Single-residue swaps in a minibinder against an H-type thioredoxin

The starting design was a 68-residue minibinder that sat against thioredoxin H-type from Morella rubra, meeting a surface made mostly of loops with its three helices and a connecting loop. All structures and outcomes described here were computed, and none rests on a measured affinity.

Target sequence: MGVIVVSTEKAWKEQLQRAKSAKTPTLVEFFCHSWGSASSDAVPVVAELASKYADATFLKVNLDVDVLMAVAEEWAVTATPSFFFLKEGNIVAKVAGSEATKLREAADKHLLVPGISRRYNVIRSHN

Starting design: SREEELEKAFKKLYEKAAKKQGKSVKEIEEEHADPAQKIFDKFKEAMSKGEDGAFPYELQKEFKRLIQ

Here is the predicted structure of the unmutated complex.
Amino acid sequence: MGVIVVSTEKAWKEQLQRAKSAKTPTLVEFFCHSWGSASSDAVPVVAELASKYADATFLKVNLDVDVLMAVAEEWAVTATPSFFFLKEGNIVAKVAGSEATKLREAADKHLLVPGISRRYNVIRSHN
Amino acid sequence: SREEELEKAFKKLYEKAAKKQGKSVKEIEEEHADPAQKIFDKFKEAMSKGEDGAFPYELQKEFKRLIQ
């Protein structure tokens, strides 16, 4: 599936509903395209995670679009990039900034697909 | 450097605003020079103290409002 760039309110609503209905773990990144060169450190890490967690949904929300700024305010975004981990439409974790170690650790905890993606006892992995 | 990246981002945003307003980039930069410098300095301080790779969103919005 790869990373889906969300640039309209319609796309935002559609992608959230799809992820919620499919019950896929979801990573939402809020970014400002105009500040891209100043905040581009996350791109390689997000691509790595999208490859590793191919069954998860990865959304990248462009806050240069004015109507999407309202979503950022609703979600209390204080810095870009900011990353939100969702399960069944609920925010379960947040990472601010593009620090790779923190982002990888959060992804390892929150992007696993329970039941289907595991062939062994999850208790042994210590989430 | 992160400061150089911030300078590039400010310049790019000024170019976008200048085009939208039918102004030269120099004209719009001079119009906002003092408050823009204050915002730039706040960015530098926040970036030296904040989380790695994070750019304060309120300061981004403040600059956008300034140059509209």
């Amino acid at each position: 599936m790869g990373v889906i760039v969300v640039s309209t309110e319609k796309a935002w609503k559609e992608q959230l509903q799809r992820a919620k209905s499919a019950k896929t773990p979801t990573l939402v990144e809020f970014f400002c395209h105009s500040w891209g060169s100043a905040s581009s450190d996350a791109v390689p890490v997000v691509a790595e995670l999208a490859s590793k967690y191919a069954d998860a949904t990865f959304l990248k929300v462009n806050l240069d679009v004015d109507v999407l700024m309202a979503v950022a305010e609703e979600w209390a975004v204080t810095a870009t990039p900011s990353f939100f981990f969702l399960k069944e439409g609920n925010i379960v974790a947040k990472v601010a900034g593009s620090e790779a170690t923190k982002l990888r650790e959060a992804a390892d905890k929150h992007l696993l697909v329970p039941g289907i993606s595991r062939r062994y006892n999850v208790i042994r992995s210590h989430n | 450097s992160r400061e150089e990246e911030l300078e590039k981002a400010f310049k790019k945003l000024y170019e976008k605003a200048a085009k939208k307003q039918g102004k030269s980039v120099k004209e719009i930069e001079e119009e906002h020079a003092d408050p823009a410098q204050k915002i730039f300095d706040k960015f530098k301080e926040a970036m030296s103290k904040g989380e790695d790779g994070a750019f304060p969103y309120e300061l981004q919005k403040e600059f956008k409002r300034l140059i509209q």

Binder residues Leu6, Ala9, Phe10, Leu13, Phe43, Gln60 and Phe63 surrounded the target's Trp35. Binder Asp52, Phe55 and Tyr57 formed backbone hydrogen bonds with target Ser98, Thr80 and Thr78, respectively, and binder Lys61 formed a salt bridge with target Glu73. Each variant carried one swap in the parent, meaning the best binder up to that point.

The first swap, D52H, replaced a loop aspartate that lay against target Glu99 and shared a backbone hydrogen bond with Ser98. According to the model, it likely diminished binding. The variant could not be placed reliably, so its contacts were unknown. Histidine offers the same backbone groups, which suggests that aspartate's size or charge mattered.

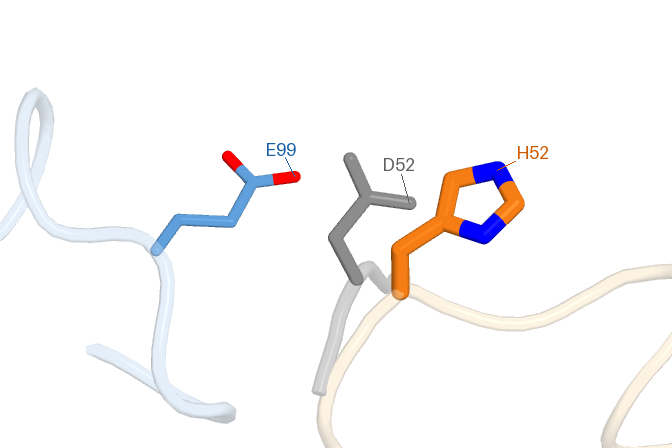
D52H beside target Glu99, with the old side chain in gray, the new one in orange and the target in blue. The close-ups each come from a single predicted structure, whose polar contacts are dashed; some don't hold up in repeat predictions, and the text doesn't count them.

Q60M altered a glutamine in the third helix that rested on target Trp35 and hydrogen-bonded to Thr80. This binder was expected to bind less avidly than the parent. No dependable pose emerged, but methionine lacks the amide, and losing the bond to target Thr80 was a plausible cost.

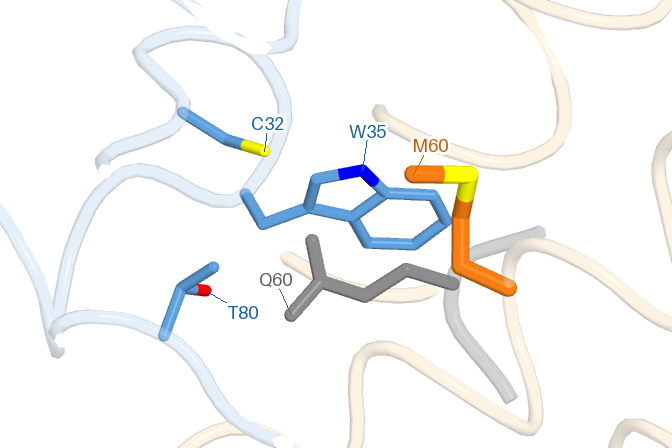
Q60M with target Cys32, Trp35 and Thr80.

Q60K put lysine in place of the same glutamine, the partner of target Trp35 and Thr80. Predicted binding worsened, and the placement was again uncertain. Lysine can donate hydrogen bonds, but its charge and longer reach may have made it a poor substitute for a neutral amide.

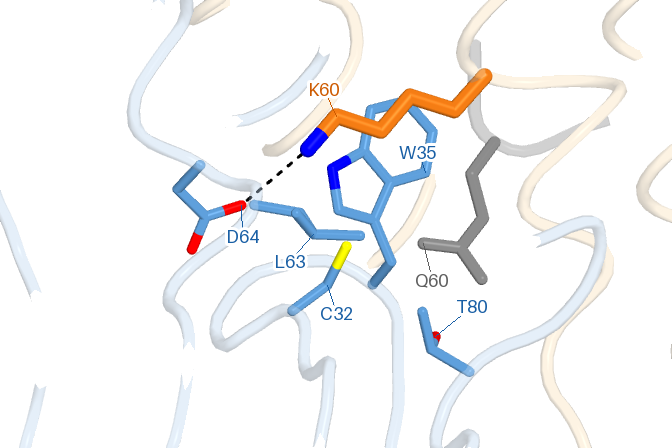
Q60K with target Cys32, Trp35, Leu63, Asp64 and Thr80.

K64V changed a third-helix lysine that only grazed target Leu63, Asp64 and Met69. The modelled complex seemed far more loosely bound. With no trustworthy pose, the contacts did not explain the loss. Valine's branched side chain may have weakened the helix, or an attraction to target Asp64 may have been missed.

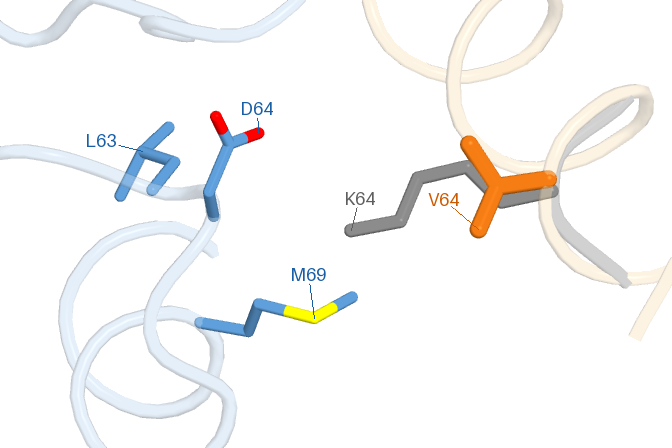
K64V laid onto the parent's pose, with target Leu63, Asp64 and Met69.

P56G replaced a loop proline in faint contact with target Thr78 and Ala79. Judged against the parent, the variant's predicted hold was looser. Its position on the target was unresolved, though proline may have been holding the loop in shape for its neighbours' backbone bonds.

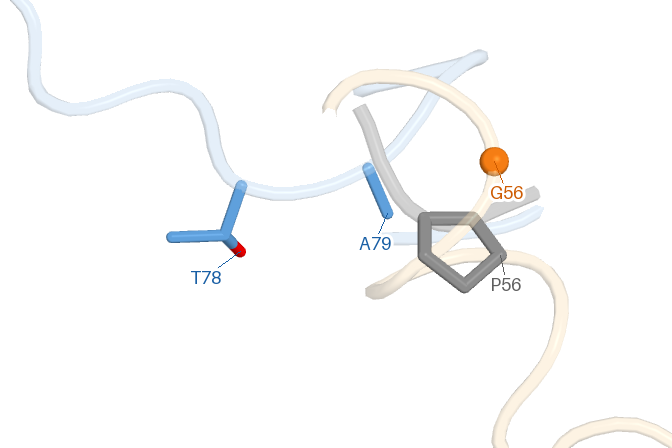
P56G laid onto the parent's pose, with target Thr78 and Ala79.

L13E exchanged a first-helix leucine that leaned on target Ser34 and Trp35. From what the model indicated, it likely enhanced binding greatly, and the variant became the parent. Glu13 kept both contacts and added a hydrogen bond to target Ser34, which binder Lys12 now also touched. Binder Tyr57 lost its packing with target Cys32, Val77 and Thr80. Glutamate probably suited this spot because its carbon stem could still lie against the tryptophan while its carboxylate gave the serine a polar partner.

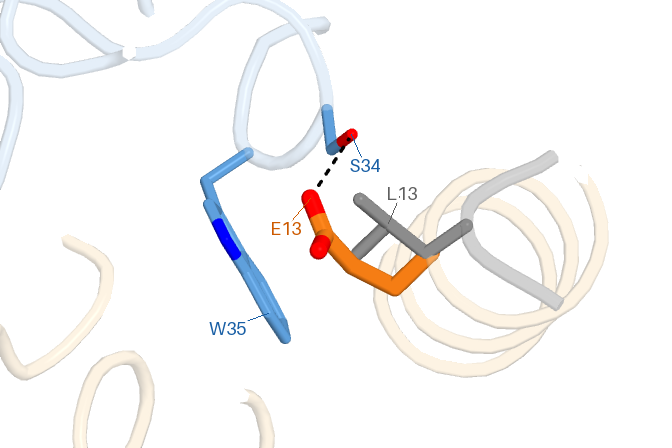
L13E with target Ser34 and Trp35.

F63V, made on the new parent, shortened a third-helix residue lying against target Trp35. The resulting binder was expected to bind far less avidly. Val63 still reached the tryptophan, but presumably covered less of its broad ring than phenylalanine had.

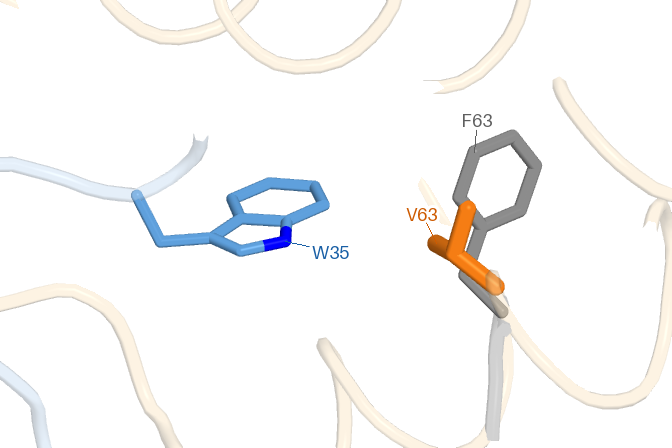
F63V with target Trp35.

G53R added a long side chain at a loop glycine that skimmed target Ala38, Thr80, Pro81, Gly97 and Ser98. Computed binding worsened sharply. Arg53 formed a salt bridge with target Asp41 and backbone hydrogen bonding with Ser98, but binder Asp52 lost its own bond to that serine and replaced binder Glu51 against target Ala96. The loop apparently rearranged to admit arginine, at a cost the new bonds did not repay.

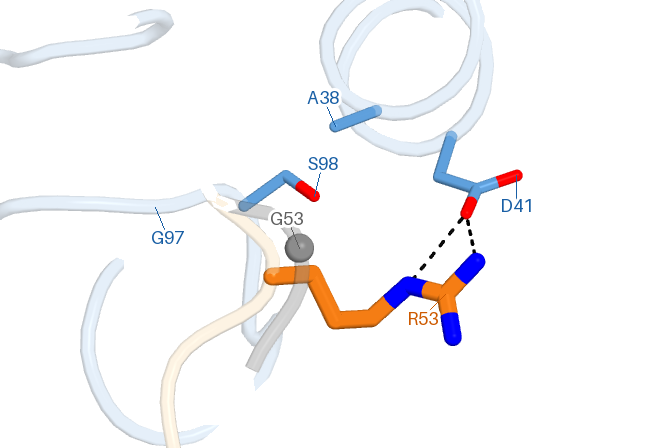
G53R with target Ala38, Asp41, Gly97 and Ser98.

F43Y added a hydroxyl to the second-helix ring that touched target Trp35. The predicted complex seemed much more loosely bound. Tyr43 kept that contact and binder Tyr57 gained one with target Met69, but binder Lys12 and Glu13 both left target Ser34. The hydroxyl may have fitted poorly among nonpolar neighbours and disturbed the first helix.

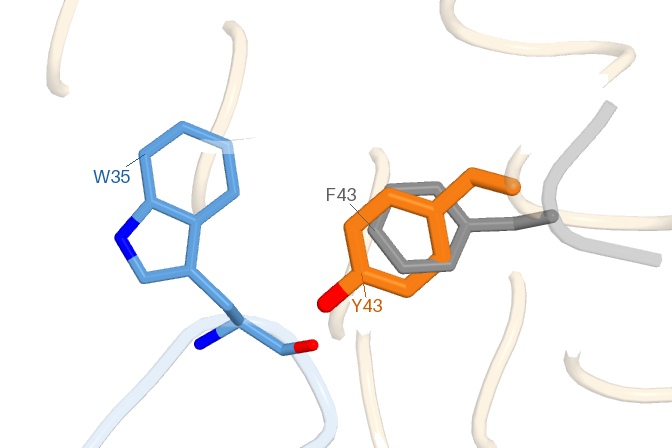
F43Y with target Trp35.

F10Y made the same chemical change in the first helix, where Phe10 also met target Trp35. Relative to the parent, the modelled hold was far looser. No reliable arrangement was found, although this position too may have had little room for a polar group.

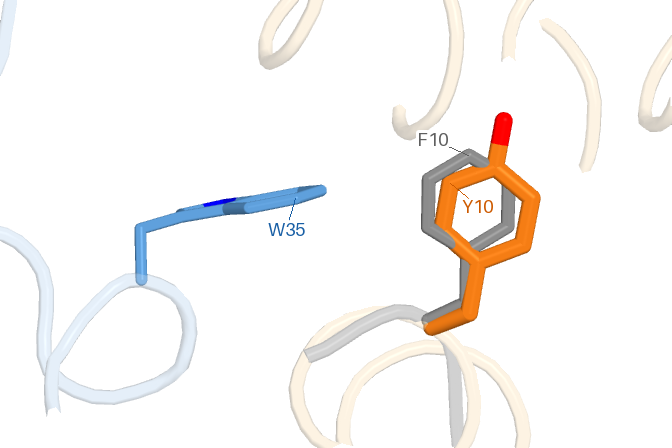
F10Y laid onto the parent's pose, with target Trp35.

K12P replaced the first-helix lysine resting against target Ser34. By the model's account, it likely diminished binding severely. The variant had no well-defined placement. Proline cannot donate the backbone hydrogen bond a helix needs, so it probably distorted the segment carrying binder Phe10 and Glu13.

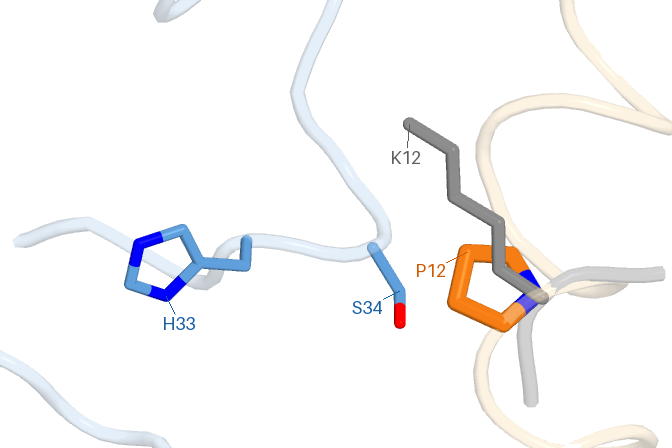
K12P laid onto the parent's pose, with target His33 and Ser34.

E5I changed a first-helix glutamate that touched and hydrogen-bonded to target Ser37 while lying near the like charge of Asp41. This binder was expected to bind less avidly than the parent. Ile5 made no consistent contact with the target, suggesting that the serine interaction was worth more than any relief from repulsion.

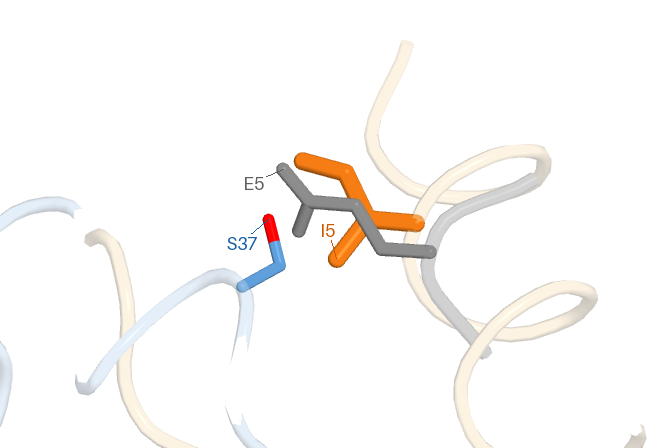
E5I with target Ser37.

R2K exchanged one basic residue for another near the start of the first helix, where Arg2 had no lasting contact with the target. Predicted binding improved, and the swap was carried forward alongside L13E. Lys2 had no lasting contact either, so the interface did not explain the gain.

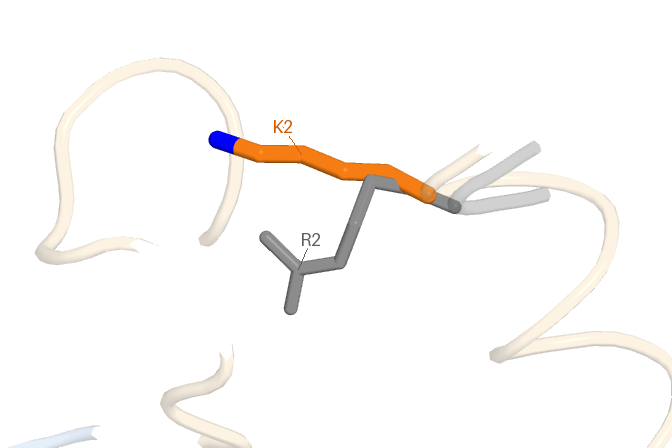
R2K, with no target residue close enough to be drawn.

P56L put leucine at the loop proline that brushed target Thr78 and Ala79. The modelled complex seemed far more loosely bound than the new parent's. The binder shifted, leaving Leu56 in faint contact with target Gly36, Ser37 and Ala38. Binder Lys12 and Glu13 lost target Ser34, and the glutamate approached the like charge of target Asp66. Together with P56G, this suggested that proline's constraint on the backbone helped to seat the binder.

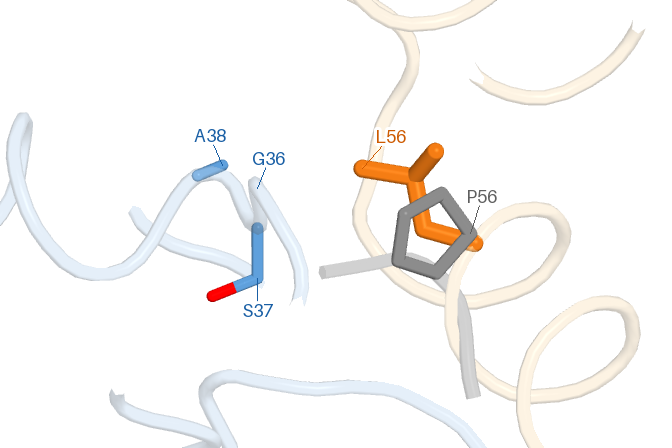
P56L with target Gly36, Ser37 and Ala38, the parent laid onto the new pose.

Q60L substituted leucine for the glutamine that touched target Trp35 and bonded to Thr80. Compared with the parent, the predicted hold was much looser. Leu60 stayed against the tryptophan but made no hydrogen bond. Although binder Glu13 gained a bond to target Trp35, it and binder Lys12 lost target Ser34. Nonpolar contact alone seemed unable to replace the amide's anchoring role.

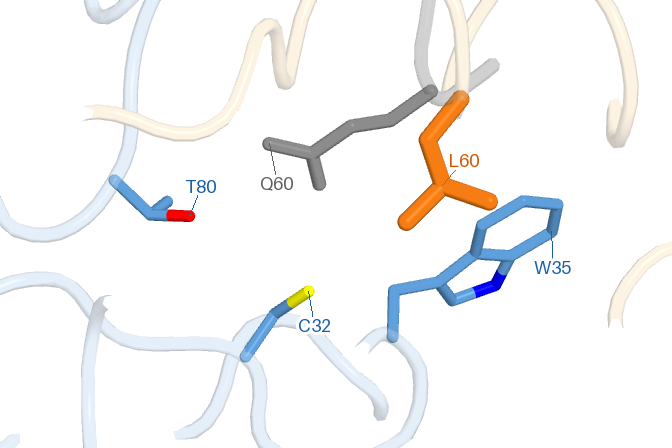
Q60L with target Cys32, Trp35 and Thr80.

A54D introduced a charge at a loop alanine that lightly touched target Ala79, Thr80, Ala96 and Gly97. The model indicated that it likely diminished binding greatly. Asp54 lay against target Cys32, Trp35, Gly36, Ala38 and Thr80, hydrogen-bonding to the backbone from Ser37 to Ser39 and also to Ser39 and Thr80. Meanwhile, binder Lys12 and Glu13 lost target Ser34. That loss, and the cost of stripping water from a carboxylate, may have outweighed the added bonds.

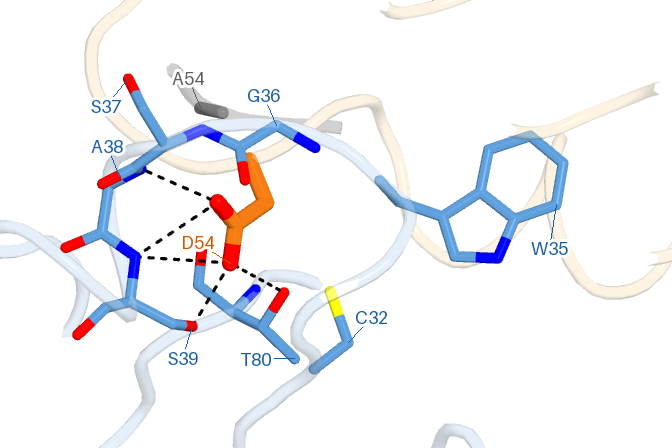
A54D with target Cys32, Trp35, Gly36, Ser37, Ala38, Ser39 and Thr80, the parent laid onto the new pose.

E13V replaced the glutamate that bonded to target Ser34 and lay against both it and Trp35. The binder was expected to bind far less avidly than the parent, and it could not be positioned with confidence. Like the original leucine, valine has no side-chain group to bond with the serine, which supported the inference that glutamate's polar tip mattered.

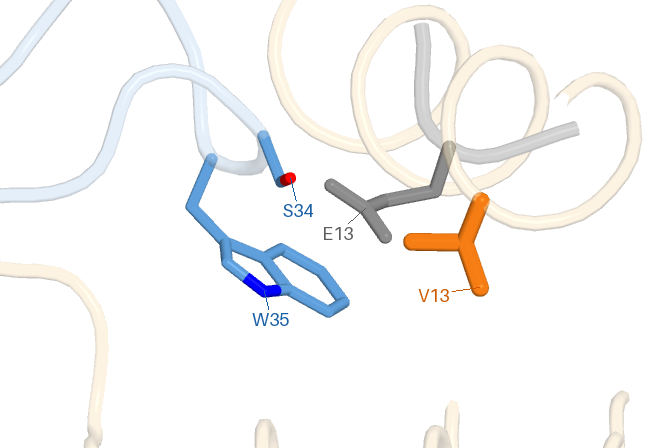
E13V with target Ser34 and Trp35.

K12R kept the positive charge of the lysine touching target Ser34. Computed binding worsened. Arg12 retained that contact and added a hydrogen bond to the serine's backbone, while binder Tyr57 gained a contact with target Ala79. These changes did not account for the decline.

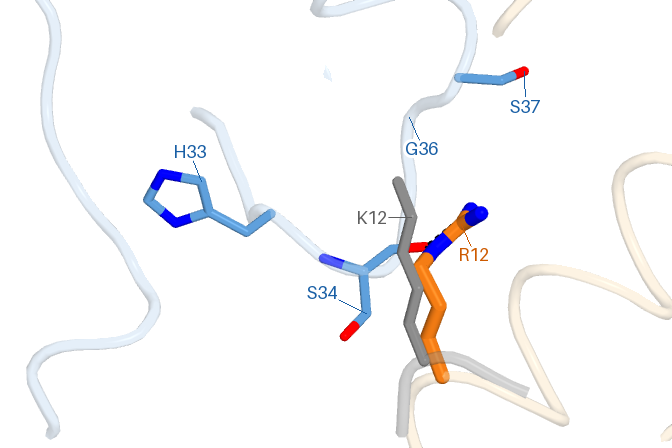
K12R with target His33, Ser34, Gly36 and Ser37.

Q60I placed isoleucine where glutamine met target Trp35 and Thr80. The predicted complex seemed far more loosely bound. Ile60 touched the tryptophan but lacked the bond to the threonine, and binder Lys12 and Glu13 again left target Ser34. Since methionine, lysine and leucine had also fallen short, the position probably called for a neutral hydrogen-bonding group of glutamine's reach.

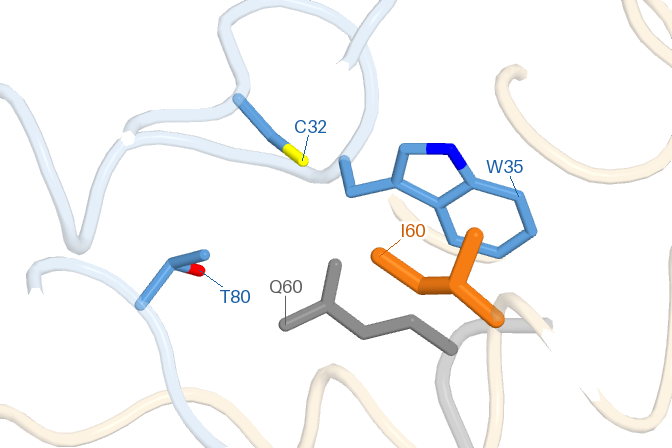
Q60I with target Cys32, Trp35 and Thr80.

The best design overall carried L13E and R2K. It was predicted to bind far better than the starting design, and its interface was modelled with confidence.

Final design: SKEEELEKAFKKEYEKAAKKQGKSVKEIEEEHADPAQKIFDKFKEAMSKGEDGAFPYELQKEFKRLIQ

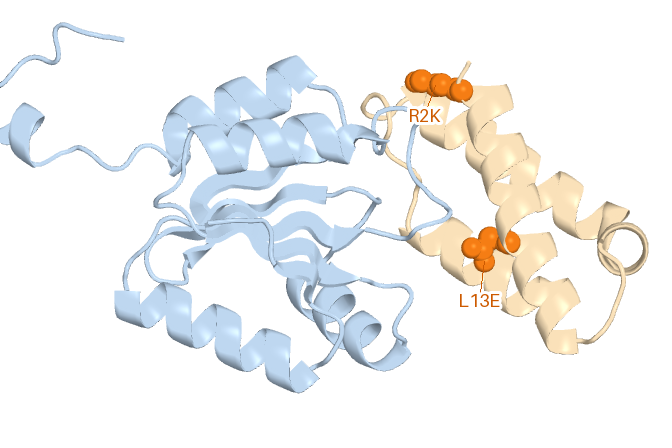
The final complex, with the target in pale blue, the binder in pale orange and the side chains changed by R2K and L13E as orange spheres.

Taken together, the predictions favored a binder that enclosed target Trp35 with Ala9, Phe10, Phe43, Phe55 and Phe63 and set polar partners beside that pocket. Phenylalanine was preferred to tyrosine at binder positions 10 and 43, and to valine at 63. The favored polar partners were Glu13 for target Ser34, with binder Lys12 alongside, Gln60 for target Thr80 and, where tested, Glu5 for target Ser37. The final interface also included the backbone bonds of binder Asp52, Phe55 and Tyr57, and salt bridges from binder Glu51 and Lys61 to target Lys102 and Glu73, though those bridges were never tested directly.

The predictions further favored keeping Asp52, Gly53, Ala54 and Pro56 in the binder's loop, and lysine at positions 2 and 64 despite little or no target contact there. They argued against proline within the first helix, hydrophobic replacements for hydrogen-bonding side chains, and larger, charged residues at the small loop positions. New bonds were no guarantee of better predicted binding, particularly when they came at the expense of the hold on target Ser34.